Mutating an antibody against a MerR-type helix-turn-helix protein

The target is an HTH merR-type domain-containing protein from Phycisphaerae.

Target sequence: MLTDNVIPRLTTPGVIARRLGQPLHRVLYVLRTRSYISPVAKAGTLRLYDSDAVSAVEQELVAIDAGNNGRDQGRSGKGDKK

Starting antibody Fv, numbered sequentially along each chain: VH: EVQLVESGGGLIQPGGSLRLSCVVSGFTFSSYDFSWIRQAPGKGLEWVSVIAVRGYTNYADSVKGRFTISRDSSQNTLYLQMNSLRAEDTAVYYCARDLDIDIAWGQGTLVTVSS VL: DIQMTQSPSPLSASVGDRVTITCQASQDIDIYVNWYQQKPGKAPKLLIHDASKLQAGVPSRFSGSGSGTDFTFTISSLQPEDIATYYCQQSFELPWTFGGGTKVEIK

The two are predicted to dock like this:
């Protein structure tokens, strides 16, 4: 029986989304468009991933959000400096 | 207002090269993936290429090795370098910002490859 | 690559008719189908994502359903401005692939 401390972790896109605090559709989009993030197993149409993939998805979403946050936050927060 | 404007299309002979441009405005360029999608006259849509926010690129097999997607964030411009053009590359080429369900397309630019 | 087979093409109907377009994937793609509308001389416009989820601003007469390999797009009451070609597109894996299109015409 696996516990919180058990090492082997295959995760679903839904678990990735919960871990990252992201909507599932954003996580799925990243997984489907970045072919370098490979599933380590499949169960039907469900693709399973390891911790390297979780980190890669996080980095991709952080990069996406940094651009949007910078533009929106720069206009409302940082843009006030002009 | 989100806008994507393609240019650089035209008539070219087989074996030739063209570079398409897509100038964008109304959104943060660096926050989005971009795709090129094409439509041969009277035909359906075909995905060509994507460039991701972090620089990952991918291509349809039909263009791999001949086409290169790139971008210049300082100019808010996406590019498609098309080499070794063939008659079957004749199409309207659309650029699209492509972020999940947040998709916007340009008006397209026509590329005609003909002797 | 995943093939998307779309029918009918073309389709003629009267204003007010219920219009149904089907799309079949060559493999199970869960719910990952988008539907696009393309008017002559214009770029495609995304109407529906994930088989059934309507994009913001799209009229409620448009709907979608299905999962697995069989998907349906419906216009509940055809309006004159709905004359267009409609495409399904799988969003399950690259390369994105599209159906052949269904040109909807008014009788």

All structures and binding changes here are computed predictions that no measurement has confirmed.

Q: What does heavy T28Y/light I29T do to the starting design?

A: Predicted affinity is essentially unchanged. Heavy Thr28 in CDR-H1 only grazes target Gly67 and Asn68, and the tyrosine hydrogen-bonds to target Asp80. Light position 29 loses its faint contact with target Thr45. Both positions seem peripheral, and the starting design remains the running best.

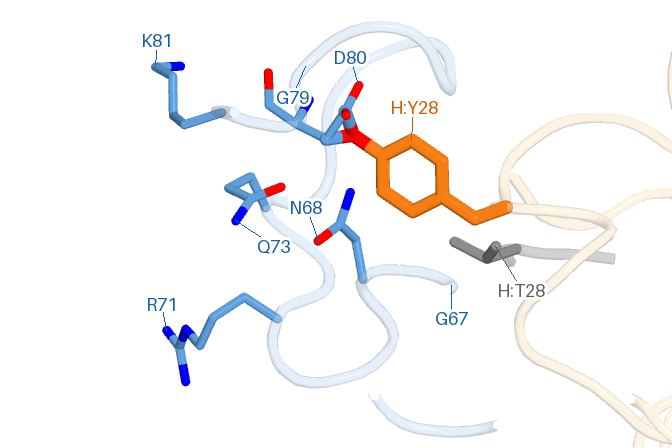
Heavy T28Y near target Gly67, Asn68 and Asp80, with the old side chain gray, the new one orange and target residues blue. Here and below, any dashes link polar atoms that lie close in one sampled model; the description keeps to bonds found in a majority of the models.

Q: How does heavy V53S/D100N fare?

A: This variant is far less likely to bind, by the model. The small, polar serine gives up the packing of heavy Val53 (CDR-H2) against target Ala63 and Ile64. In CDR-H3, Asn100 still lies against target Tyr29 but lacks the aspartate's hydrogen bond to target His25. Either loss could be responsible, and both mutations are dropped.

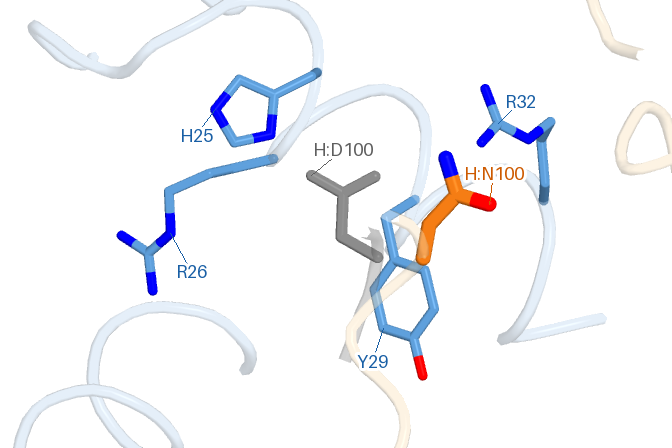
Heavy D100N with target His25, Arg26, Tyr29 and Arg32.

Q: What about heavy V53Y/D100I?

A: The modelled interface deteriorates sharply, and the antibody can no longer be placed reliably. Tyrosine may be too bulky for the valine's spot, and isoleucine cannot hydrogen-bond to target His25, but there are no dependable contacts to test either idea. Neither is kept.

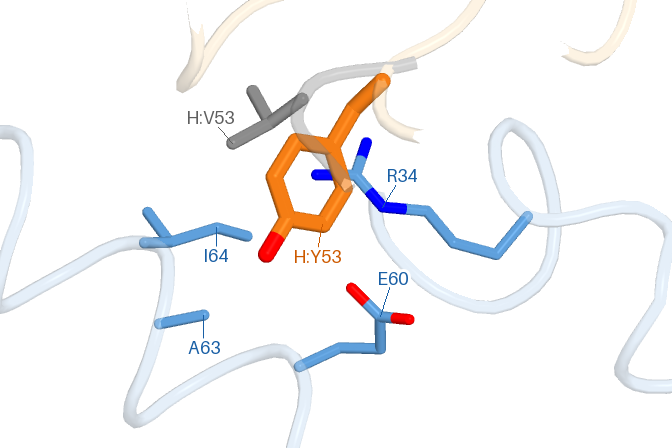
Heavy V53Y with target Arg34, Glu60, Ala63 and Ile64.

Q: What follows from heavy L99I/I101Y in CDR-H3?

A: Predicted affinity is higher. Heavy Ile99 rests on target Tyr29 and Ile64, as the leucine did. Heavy Tyr101 packs against target His25, which the isoleucine only brushed. The broader ring may supply the gain, though the two mutations are not separated. This variant becomes the running best.

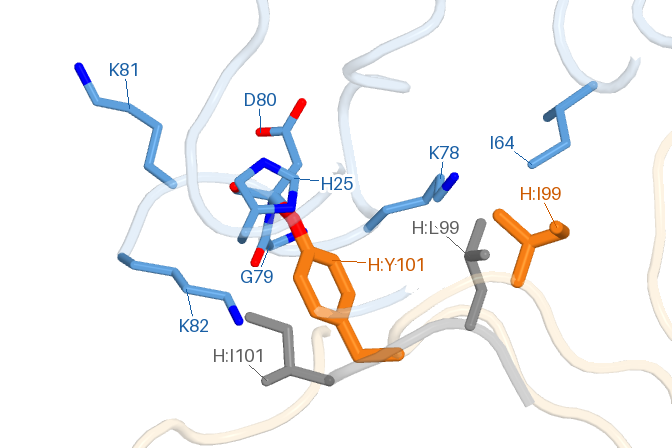
Heavy L99I/I101Y with target His25, Ile64 and residues 78 to 82.

Q: What is the effect of heavy D33S?

A: It is predicted to destabilize the complex severely, leaving no trustworthy pose. Heavy Asp33 in CDR-H1 forms a salt bridge with target Arg34 and a hydrogen bond with target Tyr29. Serine is shorter and uncharged, so it probably removes an electrostatic anchor. The aspartate stays.

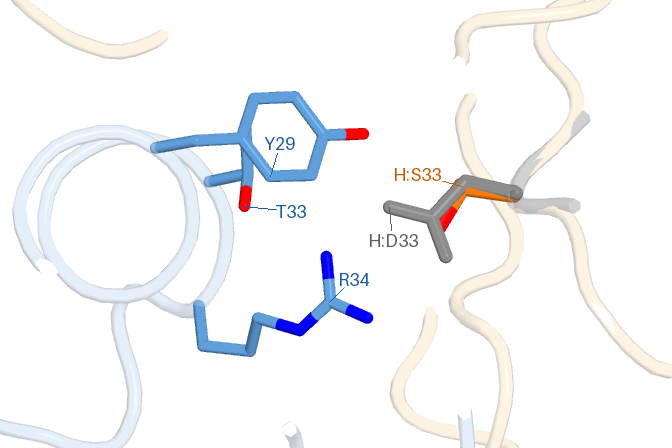
Heavy D33S laid onto the earlier design's pose, with target Tyr29, Thr33 and Arg34.

Q: How does the complex respond to heavy D100F?

A: The modelled interface improves. Heavy Asp100 hydrogen-bonded to target His25, whereas Phe100 packs against target Arg26, Tyr29 and Ile64 and bonds to Tyr29 through its backbone. An aromatic ring seems to suit this partly nonpolar helical surface better than a carboxylate. Heavy Tyr101 now hydrogen-bonds to target Arg32, while heavy Asp33 lets go of target Tyr29 but keeps its salt bridge. D100F joins the running best.

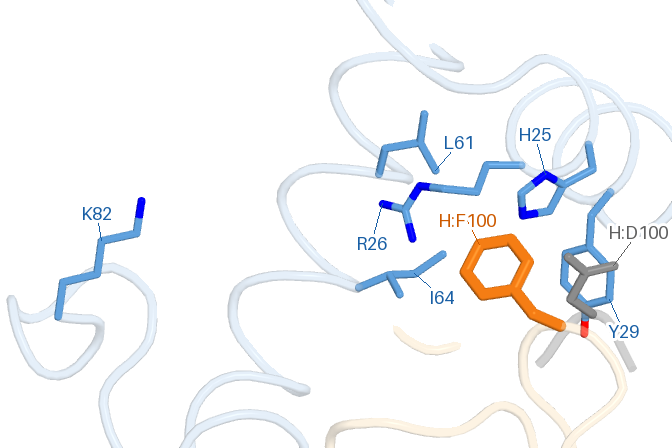
Heavy D100F with target His25, Arg26, Tyr29, Leu61 and Ile64.

Q: What happens with heavy F100H/Y101D?

A: Predicted affinity is much lower. The antibody shifts, and heavy His100 meets target His25 and Tyr29 instead of reaching Arg26 and Ile64. Heavy Asp101 makes no stable contact, giving up the tyrosine's hold on target Tyr29 and Arg32. Smaller, more polar side chains probably cover this surface poorly. The variant is discarded.

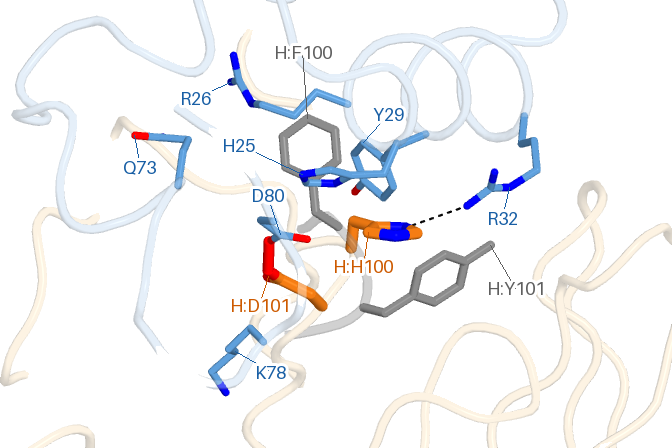
Heavy F100H/Y101D with target His25, Arg26, Tyr29 and Arg32.

Q: And heavy F100R alone?

A: By the model, the antibody is much less likely to bind. Heavy Arg100 still touches target Tyr29 but loses Arg26 and Ile64, and it brings a positive charge close to target Arg32. Repulsion and lost packing plausibly act together. Phe100 is retained.

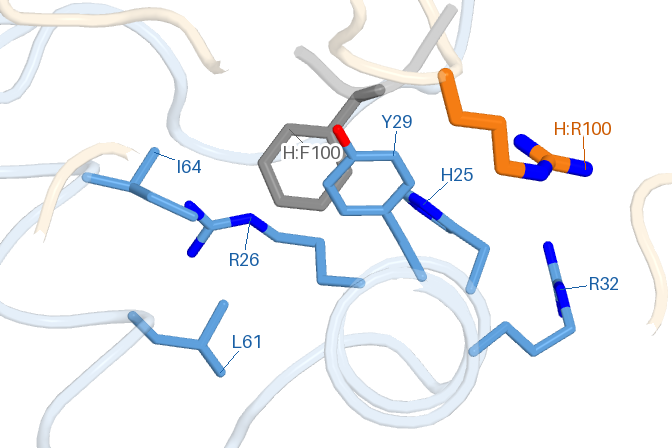
Heavy F100R with target Arg26, Tyr29, Arg32 and Ile64.

Q: What does heavy V53W/light D30Q do?

A: The pair is predicted to destabilize the complex. Heavy Trp53 packs against target Ala63 and bonds to its backbone, but loses the valine's contact with Ile64. Light Gln30 in CDR-L1 adds hydrogen bonds to target Thr45, which light Phe92 stops packing against. The new bonds may not repay the lost packing, and neither mutation is kept.

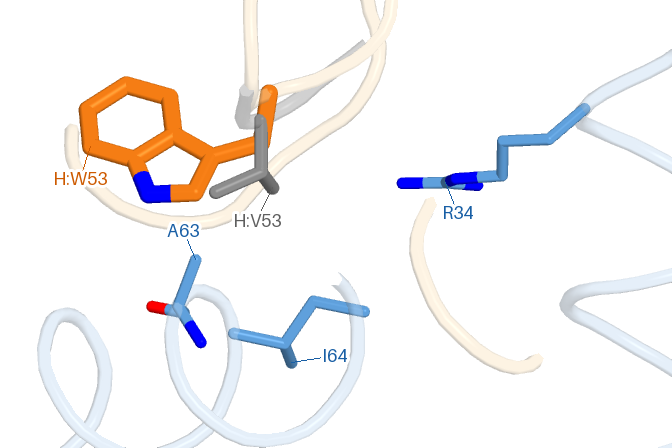
Heavy V53W with target Arg34, Ala63 and Ile64.

Q: How does heavy I99F/F100N compare with the running best?

A: Its predicted affinity is far lower, and the pose moves. Heavy Phe99 touches target Ile64 as the isoleucine did. Heavy Asn100 trades the ring's packing on target Arg26, Tyr29 and Ile64 for a hydrogen bond to His25. That trade is the likelier cause, although it is not tested alone. The running best stands.

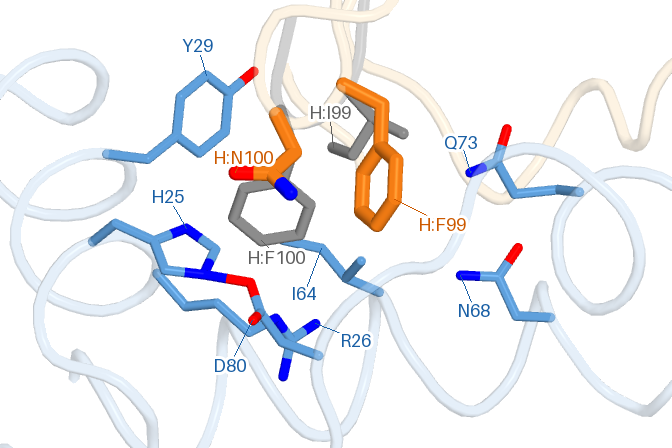
Heavy I99F/F100N with target His25, Arg26, Tyr29 and Ile64.

Q: What comes of heavy R54E/Y101I?

A: The modelled interface deteriorates. Heavy Arg54 in CDR-H2 pairs with target Glu60 and hydrogen-bonds to Gln59. Glutamate finds a salt bridge with target Arg34 but sits near the like charge of Glu60. Heavy Ile101 hardly reaches target Tyr29 and cannot bond to Arg32. Both mutations may contribute, and both are dropped.

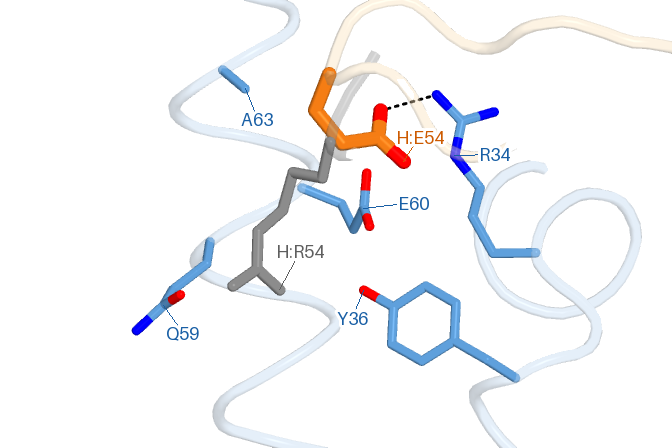
Heavy R54E with target Arg34, Gln59, Glu60 and Ala63.

Q: What does light F92D/W96Q do in CDR-L3?

A: Predicted affinity stays about level, although the pose shifts. Light Asp92 replaces the phenylalanine's packing on target Thr45 and Arg47 with a salt bridge to Arg47. Light Gln96 only skims target Thr33, where the tryptophan packed. The charge pair may offset the lost packing. The running best is unchanged.

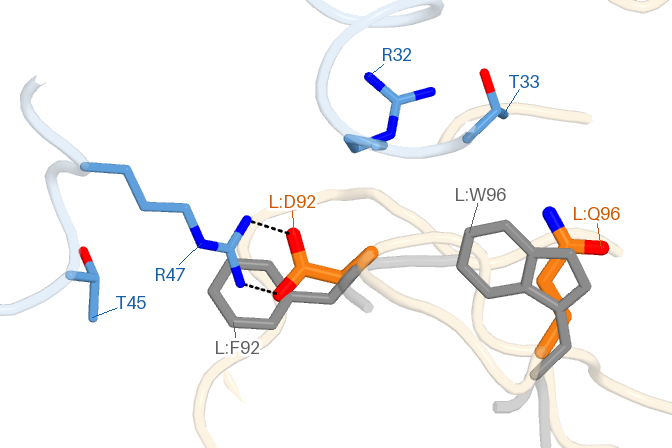
Light F92D/W96Q with target Arg32, Thr33, Thr45 and Arg47.

Q: What is the outcome of heavy N58Y/F100D?

A: This variant is predicted to destabilize the complex greatly. In a displaced pose, heavy Tyr58 contacts target Leu10, abandoning the asparagine's hydrogen bond to Ser35. Heavy Asp100 leaves the phenylalanine's site and only brushes target Lys42 and Gly44. Losing the ring probably matters, though N58Y may too. Neither is carried forward.

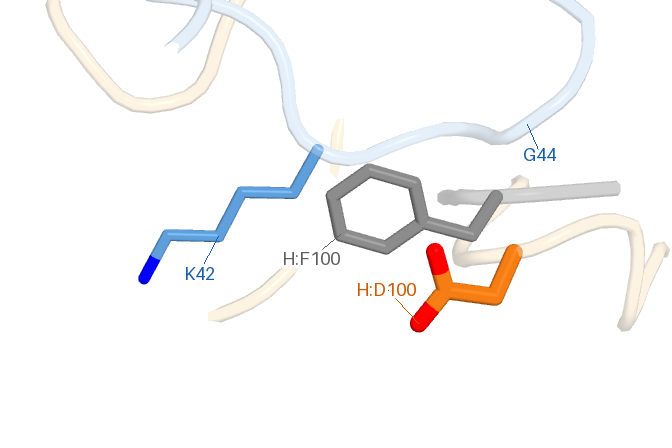
Heavy F100D, with the old binder laid onto the new pose, near target Lys42 and Gly44.

Q: What about the charge reversal heavy D98R?

A: By the model, binding is about as likely as before. Heavy Asp98 in CDR-H3 hydrogen-bonds to target Tyr29 through its side chain. Arginine bonds to it through the backbone and packs against it. With no salt bridge to lose, this position apparently accepts either charge. Asp98 stays.

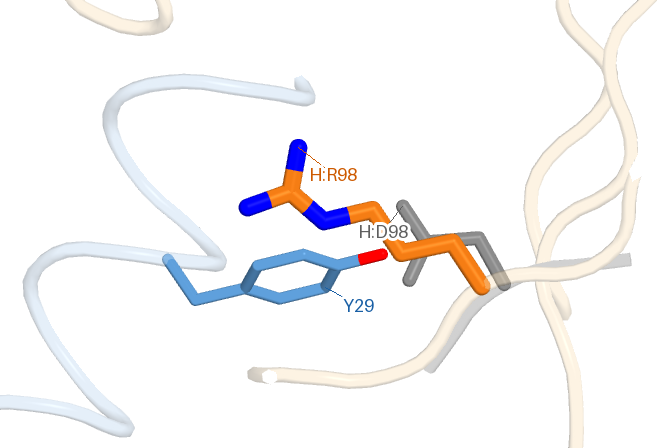
Heavy D98R with target Tyr29.

Q: How does heavy Y32Q/A52D fare?

A: Predicted affinity is much lower. Heavy Gln32 loses only the tyrosine's slight contact with target Arg71. Heavy Asp52 packs against target Arg34, which alanine scarcely touched, but puts a negative charge near target Glu60. Heavy Arg54 also loses target Gln59. Repulsion is a plausible cause, though not an isolated one, and the variant is discarded.

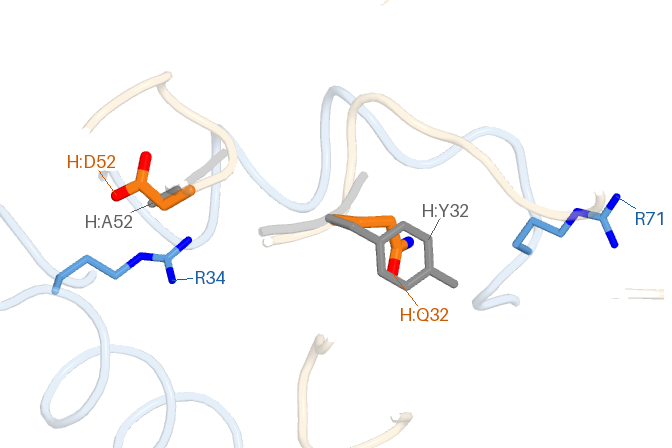
Heavy Y32Q/A52D with target Arg34 and Arg71.

Q: What does heavy Y56F/light F92W do?

A: It is predicted to stabilize the complex. Heavy Phe56 in CDR-H2 keeps the tyrosine's packing on the target loop Arg34, Ser35 and Tyr36 without its hydrogen bonds to Ser35, so the hydroxyl seems dispensable. Light Trp92 touches target Thr45 and Arg47 just as phenylalanine did. Its larger ring may cover more surface, but the contacts do not explain the gain. Both mutations enter the running best.

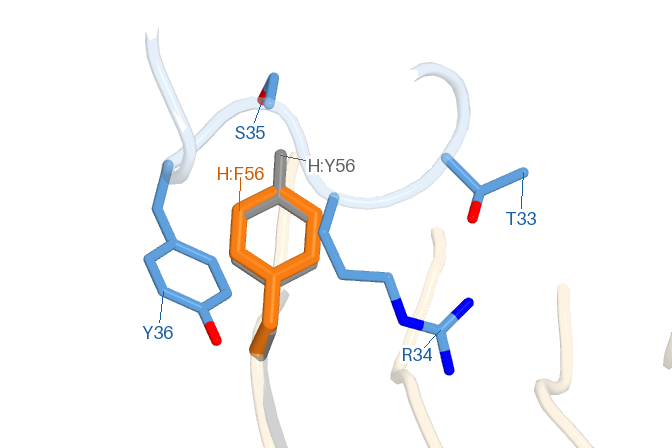
Heavy Y56F with target Thr33, Arg34, Ser35 and Tyr36.

Q: What is the effect of heavy F100Y?

A: The modelled interface is about as good as before. Heavy Tyr100 packs against the same target Arg26, Tyr29 and Ile64, though its backbone no longer bonds to Tyr29. The shared ring appears to be what counts. Phe100 remains.

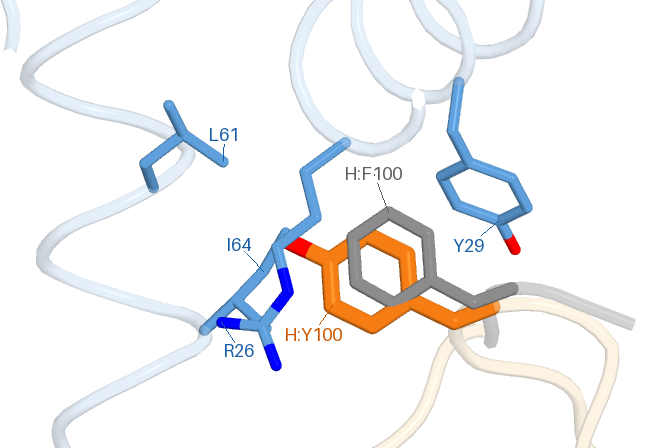
Heavy F100Y with target Arg26, Tyr29, Leu61 and Ile64.

Q: What follows from heavy I99F/Y101I?

A: The model finds this variant less likely to bind. Heavy Phe99 keeps target Ile64 and adds Asn68, but heavy Ile101 gives up the tyrosine's contacts with target Tyr29 and Arg32. Predicted affinity also falls in the other variants that remove Tyr101, which suggests that it matters, although it is never changed alone. Neither mutation is kept.

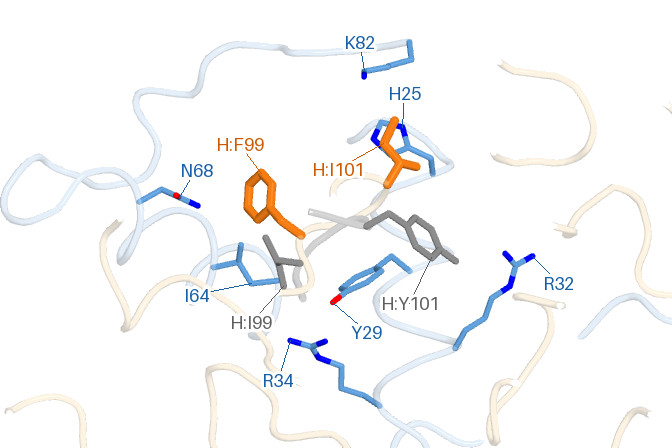
Heavy I99F/Y101I with target His25, Tyr29, Arg32, Ile64 and Asn68.

The best design overall carries heavy Y56F/L99I/D100F/I101Y and light F92W. Its interface is modelled with confidence, and its predicted affinity is much higher than that of the starting design.

Final sequence: VH: EVQLVESGGGLIQPGGSLRLSCVVSGFTFSSYDFSWIRQAPGKGLEWVSVIAVRGFTNYADSVKGRFTISRDSSQNTLYLQMNSLRAEDTAVYYCARDIFYDIAWGQGTLVTVSS VL: DIQMTQSPSPLSASVGDRVTITCQASQDIDIYVNWYQQKPGKAPKLLIHDASKLQAGVPSRFSGSGSGTDFTFTISSLQPEDIATYYCQQSWELPWTFGGGTKVEIK

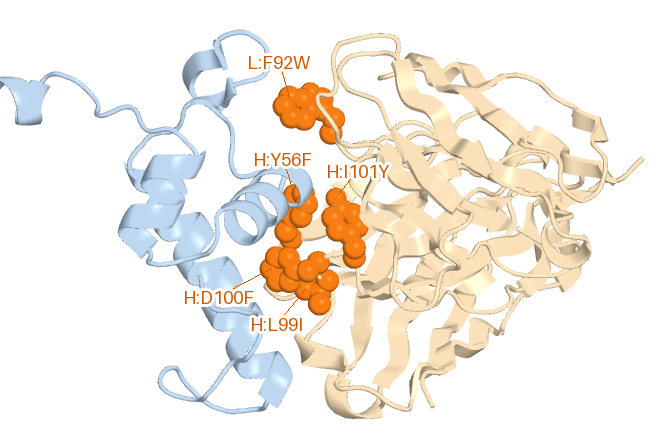
The final complex, with the target pale blue, the binder pale orange and the side chains that differ from the start as orange spheres.

For this target, the predictions favor an aromatic CDR-H3 over the helical surface around target Tyr29 and Ile64. Heavy position 100 does best with phenylalanine or tyrosine, flanked by Ile99 against target Ile64 and by Tyr101 reaching target Tyr29 and Arg32. They also favor complementary charges, above all heavy Asp33 against target Arg34 and, less certainly, heavy Arg54 against target Glu60.

Around this core, the favored design has a compact, nonpolar valine at heavy 53 for target Ala63 and Ile64, a phenyl ring at heavy 56 for the target's Arg34 to Tyr36 loop, and tryptophan at light 92 for target Thr45 and Arg47. The evidence for these comes only from paired mutations. Heavy 98 accepts either aspartate or arginine.

The predictions argue against removing the charge at heavy 33, placing a charged or small polar side chain at heavy 100, and probably against replacing heavy Tyr101 or bringing an acid near target Glu60. New hydrogen bonds are no assurance of higher predicted affinity when packing is lost along the way.